The target is phosphoenolpyruvate--glycerone phosphotransferase from Bacillota, or possibly one domain of it.

Target sequence: MIGLVIVSHSPKIAEGIVELCYEMVDEEIKIIPAGGTKDGRIGTDPIRIKEAIEKVYDEDGVGIIVDIGSSLMNAELAIELLEEKVRKKVIILDTPIVEGSISVAVQAYISNNMEDVLKAAEEARTTKKLQEQP

Starting nanobody, numbered sequentially along the chain: QVQLQESGGGLVQAGGSLRLSCAASGRTDSTNLMGWFRQAPGKEREFVAAVTWDDGTTYNADSVKGRFTISRDNAKNTVSLQMNSLKPEDTAVYYCAANVIDGVPGLSGMYWGQGTQVTVSS

In silico complex, binder last:
């Protein structure tokens, strides 16, 4: 099953997002936070990200969701540090970290198809919070 | 802020060896990873090797495994790349890089040296 890694500068944000995802899906899908440094400070650590990818790794693939700034660069570096077999199966999803993680987790759980996960990530990018609806 | 100075580049025949060195001034405990990238003309910069500063774990790109060895010297704040069995496709500008974690979103990042040319002739 596709696994997910949630990267934030804040370890608490990454953990909270994983908690939200598991309100929608169960632990058949692996979703692991990779926020903060090893000693719990604010920041992103490419080694923590790499280790999280390896923990969720499955032949179906791994999606990474990042917050801002250097979290993208550190996710990219983490991918470079992986063995080629794993690296080929990893993608960074361009999506808002809260809404996108939830949407992507549900889609991965339902269809286990990376093309569908990419579409869910893209749709979350355009979803507006201010709805004028009935 | 960390500043990186590479040395050791040059011209070498295929099958030969070179050792690159990178001196890191201003390095702090926020520097968790240092390493080497390379860029050949007309190609994107690619990862070569890295070492973690705290425990010395090393990583190598598949294209250089078994031929290149990265090492660090904590006392001198240096990272070195021993390049053996060099091939013409190893020809590139080699950049020293340091990943710095400072906890401020948007300010953390990768710092780069100016690069050193490695040319491998057949």
């Amino acid at each position: 099953m596709i696994g997910l890694v949630i990267v934030s500068h804040s370890p608490k944000i990454a953990e909270g997002i994983v908690e939200l995802c598991y309100e929608m899906v169960d632990e058949e899908i692996k979703i692991i936070p990779a926020g903060g440094t090893k000693d719990g400070r604010i920041g992103t650590d490419p080694i923590r990200i790499k280790e999280a990818i390896e923990k969720v790794y499955d032949e179906d693939g791994v999606g990474i969701i990042v917050d801002i700034g250097s979290s993208l660069m550190n996710a990219e570096l983490a991918i470079e540090l992986l063995e080629e077999k794993v690296r080929k199966k990893v993608i960074i999803l361009d999506t808002p970290i809260v809404e996108g993680s939830i949407s992507v987790a549900v889609q991965a759980y339902i269809s286990n198809n990376m093309e569908d996960v990419l579409k869910a990530a893209e749709e979350a990018r355009t979803t507006k919070k201010l709805q004028e609806q009935p | 802020q960390v500043q990186l100075q590479e040395s050791g580049g040059g011209l070498v025949q295929a099958g030969g060896s070179l050792r690159l060195s990178c001196a890191a001034s201003g390095r702090t405990d926020s520097t968790n990873l240092m390493g080497w990238f390379r860029q050949a003309p007309g190609k994107e910069r690619e990862f070569v090797a890295a070492v973690t500063w705290d425990d010395g774990t090393t990583y190598n790109a598949d294209s250089v495994k078994g031929r290149f060895t990265i090492s660090r010297d904590n006392a001198k704040n240096t990272v070195s790349l021993q390049m053996n069995s060099l091939k013409p496709e190893d020809t590139a500008v080699y950049y020293c890089a340091a990943n710095v974690i400072d906890g401020v979103p948007g300010l953390s990042g990768m710092y780069w040296g100016q690069g050193t040319q490695v040319t491998v002739s057949s």

All structures and outcomes here are computed, and none has been measured by experiment.

## Variant 1: L33F

After L33F, the binder is predicted to hold the target more loosely than the baseline, which is the starting design. In CDR1, L33 rests against the target's helical L77. Phenylalanine is also hydrophobic, but its rigid ring may be too bulky here. The variant has no reliable modelled placement, so this remains an inference.

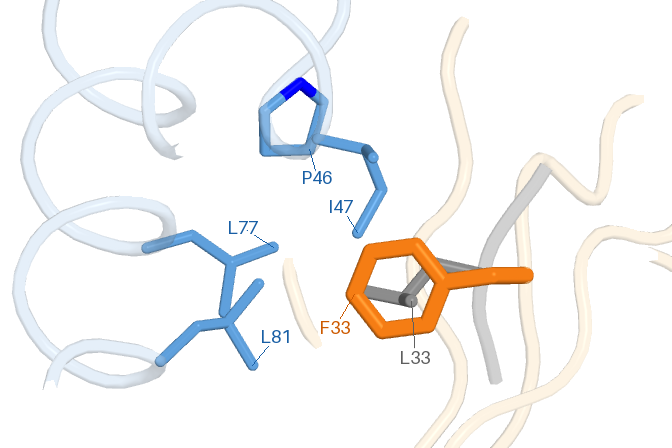
L33F near target P46, I47, L77 and L81, with the old side chain gray, the new one orange and target residues blue. Here and below, any dashes link polar atoms that lie close in one sampled model; a bond that most other predictions lack is treated as absent in the text.

## Variant 2: N99R

All told, the N99R variant is expected to bind more weakly. N99, in CDR3, lies against the target's P46 and L77. A long, charged arginine plausibly suits these nonpolar neighbors poorly, although its own contacts cannot be established.

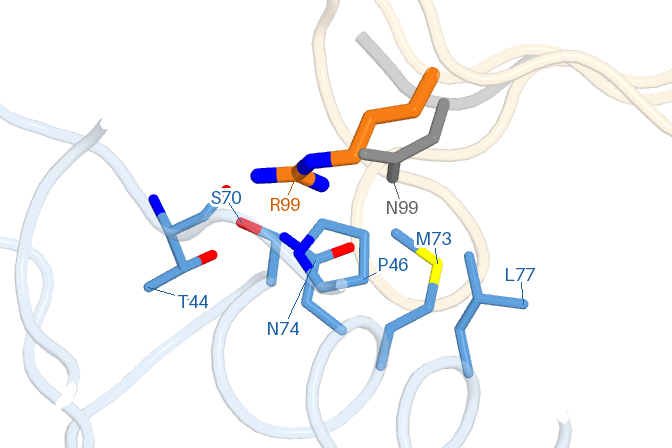
N99R laid onto the baseline pose, near target P46, M73, N74 and L77.

## Variant 3: D102T

Predicted affinity for the D102T variant stays about the same. Both side chains only graze the target's loop residue I42, so this CDR3 charge seems to contribute little. The binder's N99 gains a hydrogen bond to target N74 without evident benefit, and the baseline stands.

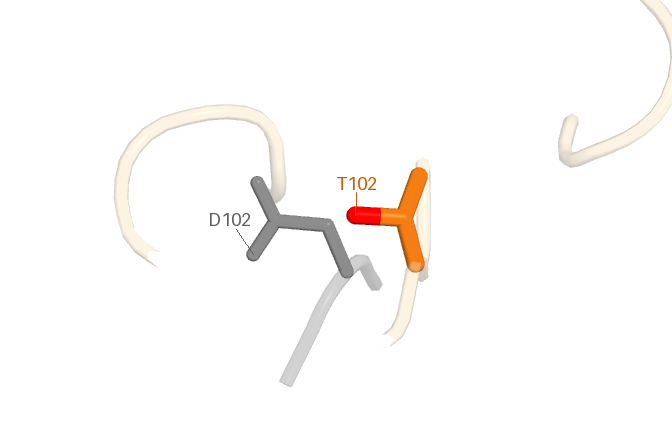
D102T, with no target residue close enough to be drawn.

## Variant 4: N99D

Upon N99D, the modelled complex forms less readily, and its arrangement is uncertain. Aspartate is nearly the size of asparagine, so bulk is an unlikely cause. More probably, a charge is costly to bury beside the target's P46 and L77, which would also fit the arginine result.

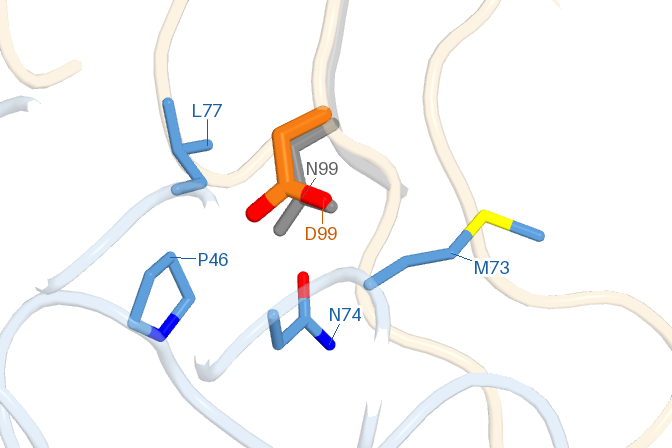
N99D near target P46, M73, N74 and L77.

## Variant 5: Y59P

After Y59P, the binder's predicted hold is looser than the baseline's. The CDR2 tyrosine spreads across the target's helical I47, K50 and L81. Proline offers much less surface and restricts the backbone. Either could matter, and the variant's placement is too doubtful to tell which.

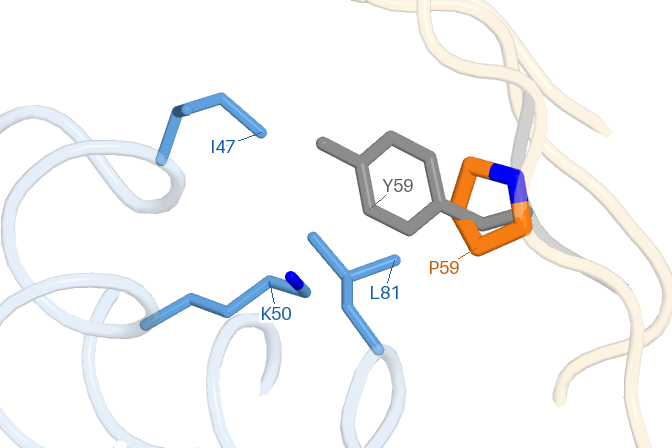
Y59P laid onto the baseline pose, near target I47, K50 and L81.

## Variant 6: G106S

All told, the G106S variant is predicted to bind more strongly, and it becomes the baseline. Neither residue at this CDR3 position keeps steady contact with the target. Elsewhere, the binder's N99 gains a hydrogen bond to target N74, while its N32 loses one to target D45.

The N74 bond also appears with D102T, to no advantage, so the contacts do not explain the gain. Serine may steady the loop by allowing fewer conformations than glycine.

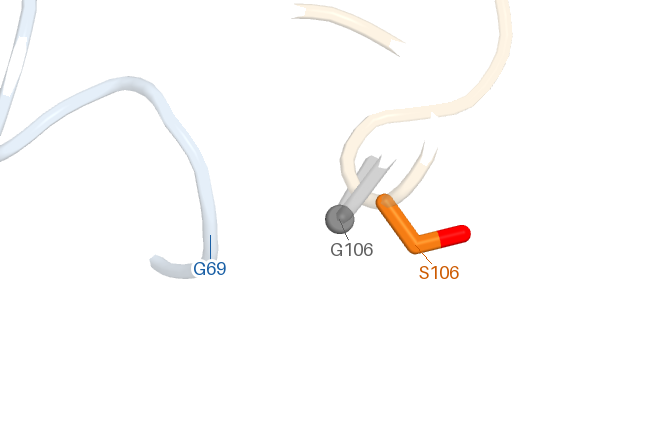
G106S near target G69.

## Variant 7: N99Q and D102M

Predicted affinity for the variant with N99Q and D102M drops sharply, and no dependable pose emerges. In the baseline, N99 meets the target's P46 and L77 and hydrogen-bonds to N74, while D102 only skims target I42 and G43. Glutamine's extra length could misplace the amide, but the two changes come together, so neither can be singled out.

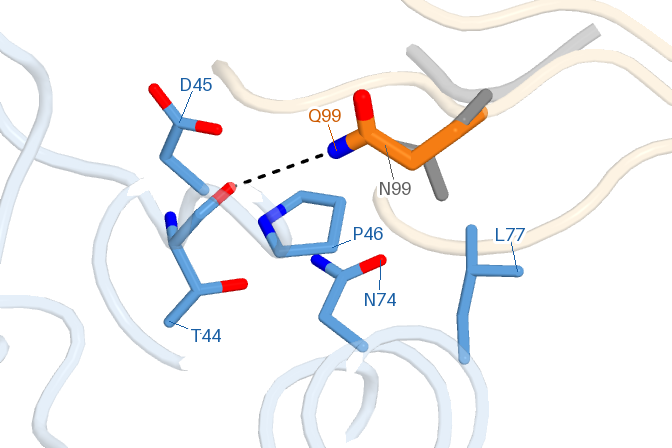
N99Q near target T44, D45, P46, N74 and L77.

## Variant 8: I101K

Upon I101K, the complex is computed to form about as readily, and the baseline is retained. In CDR3, I101 sits against the target's loop residues T44 and D45. Lysine instead makes a backbone-to-backbone hydrogen bond with T44 and brings its positive charge near target R41.

The binder's N32 regains its bond to D45, while N99 loses touch with L77. The new bonds may offset the repulsion and lost packing.

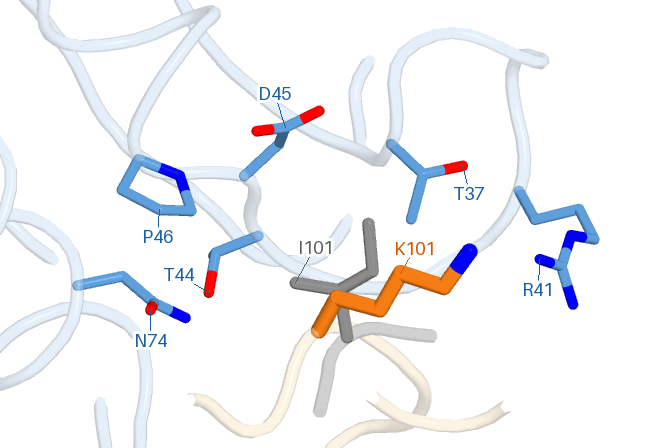
I101K near target T37, R41, T44 and D45.

## Variant 9: G103L

After G103L, the binder is expected to hold on far more loosely than the baseline does. This CDR3 glycine only brushes the target's I42, and the leucine variant cannot be placed with confidence. Direct contacts explain little, but the loop as it currently lies may need glycine's flexibility or small size.

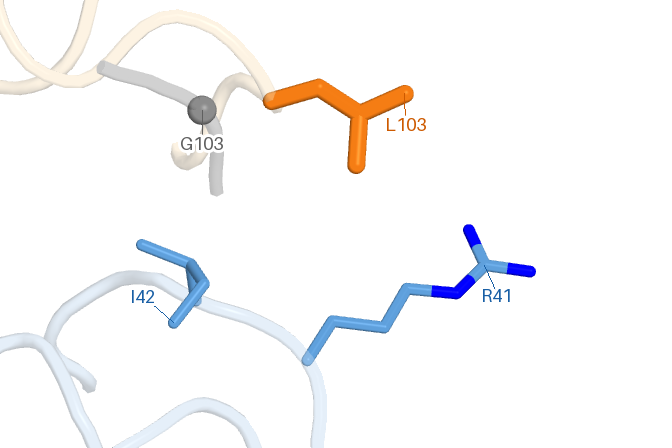
G103L near target R41 and I42.

## Variant 10: N99D

All told, N99D, now made alongside S106, gives much weaker predicted binding and no trustworthy pose. In this baseline, N99 hydrogen-bonds to the target's N74 as well as touching P46 and L77. Aspartate adds a charge and cannot donate a side-chain hydrogen bond, which may explain why the penalty is larger this time.

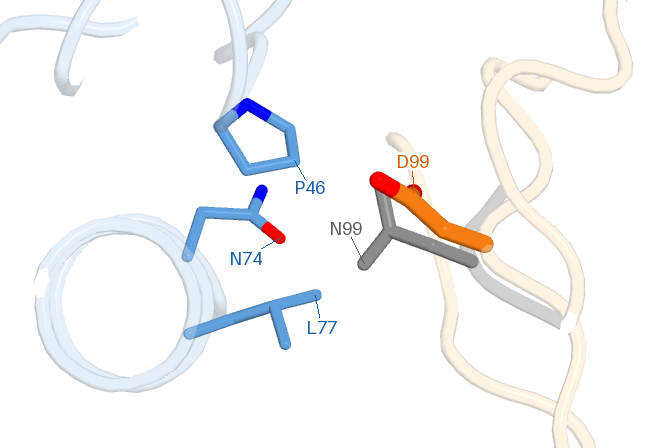
N99D laid onto the baseline pose, near target P46, N74 and L77.

## Variant 11: G103I

Predicted affinity for the G103I variant goes down. Glycine grazes the target's I42, and isoleucine manages only glancing contact with I42 and R41. As with leucine, the added bulk probably constrains the loop without finding a useful surface.

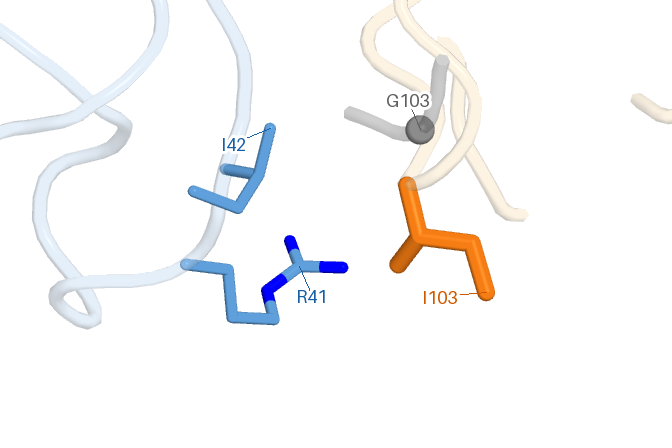
G103I near target R41 and I42.

## Variant 12: I101L

Upon I101L, the modelled complex forms more readily, and this variant becomes the baseline. Isoleucine lies against the target's T44 and D45. Leucine keeps the D45 contact, reaches T37 and forms a backbone-to-backbone hydrogen bond with T44. The binder's N32 bonds to D45 again, its L33 meets L81, and its framework F37 meets L77 as N99 leaves it.

Lysine makes the T44 bond too, without improving the prediction. Leucine's advantage may be that it adds nonpolar packing and puts no positive charge near R41.

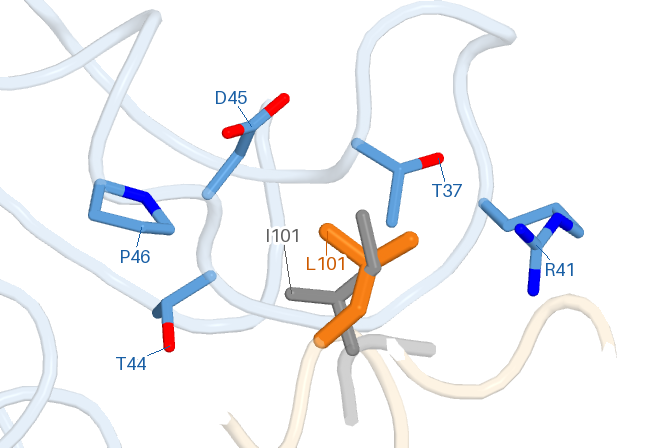
I101L near target T37, R41, T44 and D45.

## Variant 13: L107I

After L107I, the binder's predicted hold is much looser than the baseline's. The backbone of L107, in CDR3, hydrogen-bonds to that of the target's S70, whereas isoleucine hardly reaches S70. The binder also loses the contacts of N32 with D45, L33 with L81 and F37 with L77, though L33 picks up I47. Isoleucine branches closer to the backbone, which may shift the loop and disturb the wider interface.

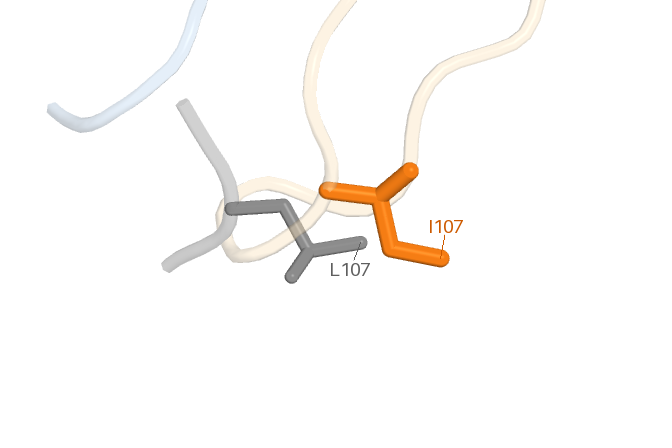
L107I, with no target residue close enough to be drawn.

## Variant 14: P105L and L107I

All told, the variant with P105L and L107I is predicted to bind more strongly, and both changes enter the baseline. P105 rests on the target's H9 and I68, while L105 only skims G69. Position 107 gives up its backbone bond to target S70 and has no lasting contact. Instead, the backbones of the binder's V100 and G103 now hydrogen-bond to S70.

Removing proline plausibly lets CDR3 settle differently. Since L107I alone is strongly unfavorable, P105L makes the difference in this pairing, but its effect without L107I is untested.

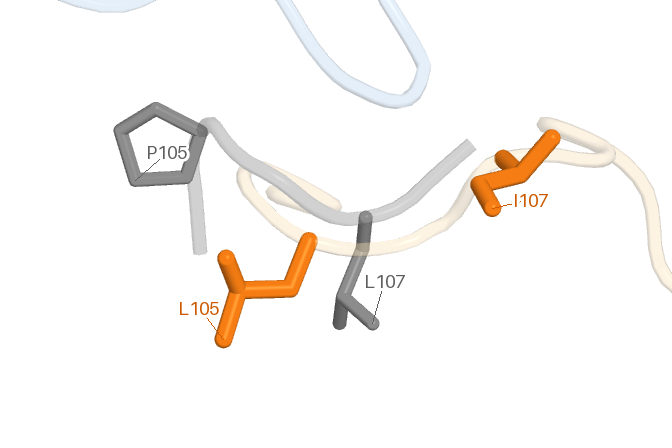
P105L and L107I, with the old binder laid onto the new pose and no target residue close enough to be drawn.

## Variant 15: G103L

Predicted affinity for G103L on this baseline stays about the same, and the change is not kept. Glycine's backbone bonds to the target's S70 give way to leucine contacts with H9 and I68. The binder's D102 gains a salt bridge to target R41 and a backbone bond to S70, and its D29 gains a backbone bond to R41. Meanwhile, V100 loses S70 and L33 loses P46.

These exchanges seem to balance. A change that was very costly earlier is now tolerated, probably because the rearranged loop gives leucine a surface to rest on.

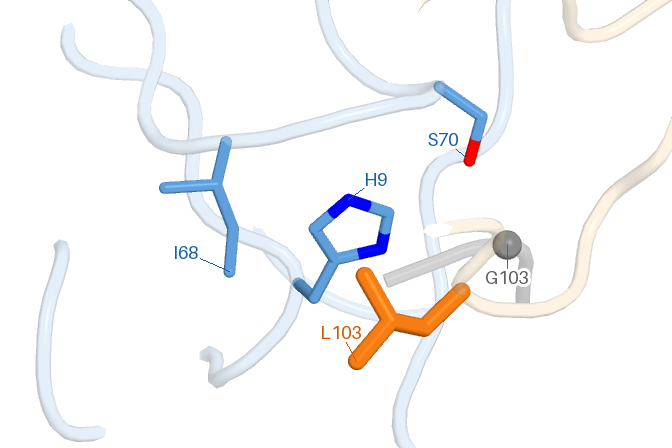
G103L near target H9, I68 and S70.

## Variant 16: L101P

Upon L101P, the complex is computed to form far less readily. Leucine's packing against the target's T37 and D45 and its backbone bond to T44 shrink to faint contact with T37 and T44. The binder also loses the contacts of L33 with P46 and Y59 with I47, along with V100's bond to S70, although N99 regains L77. Proline is rigid and lacks a backbone NH, so it probably cannot follow the target's loop as leucine does.

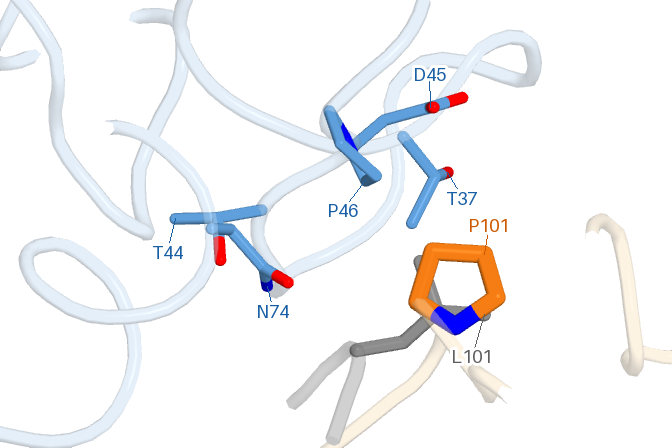
L101P near target T37, T44 and D45.

## The overall best design

Variant 14 ranks best, carrying I101L, P105L, G106S and L107I. Its predicted binding is far stronger than the starting design's, with moderate confidence in the modelled interface.

Final sequence: QVQLQESGGGLVQAGGSLRLSCAASGRTDSTNLMGWFRQAPGKEREFVAAVTWDDGTTYNADSVKGRFTISRDNAKNTVSLQMNSLKPEDTAVYYCAANVLDGVLSISGMYWGQGTQVTVSS

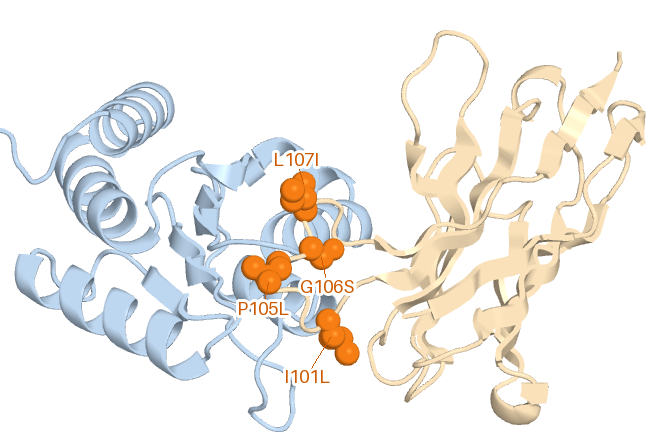
The final complex, with the target pale blue, the binder pale orange and the side chains that differ from the start as orange spheres.

## What this target wants

On the target's helices, the predictions favor nonpolar cover for P46, I47, M73, L77 and L81. The binder supplies it through L33, F37, F47, T52, Y59 and M110. Of these, only L33 and Y59 are tested, and leucine is preferred to phenylalanine at 33 and tyrosine to proline at 59. Position 99 appears to need a small, neutral amide that sits beside target P46 and bonds to N74.

Along the target's loops, the predictions favor leucine at 101, against T37 and D45, and a CDR3 backbone able to hydrogen-bond to T44, G69 and neighboring S70. The binder's V104 covers H9 and I68. Its N32 bonds to target D45, and its D54 and D62 form salt bridges with K38 and R87, though D62 also lies near the like-charged E84. These four binder positions are untested.

The predictions argue against charge at 99, proline at 59 or 101, and L107I without P105L. Bulk at 103 is at best neutral. Positions 105 to 107 seem to act through loop shape, so changes there are best judged together with their neighbors.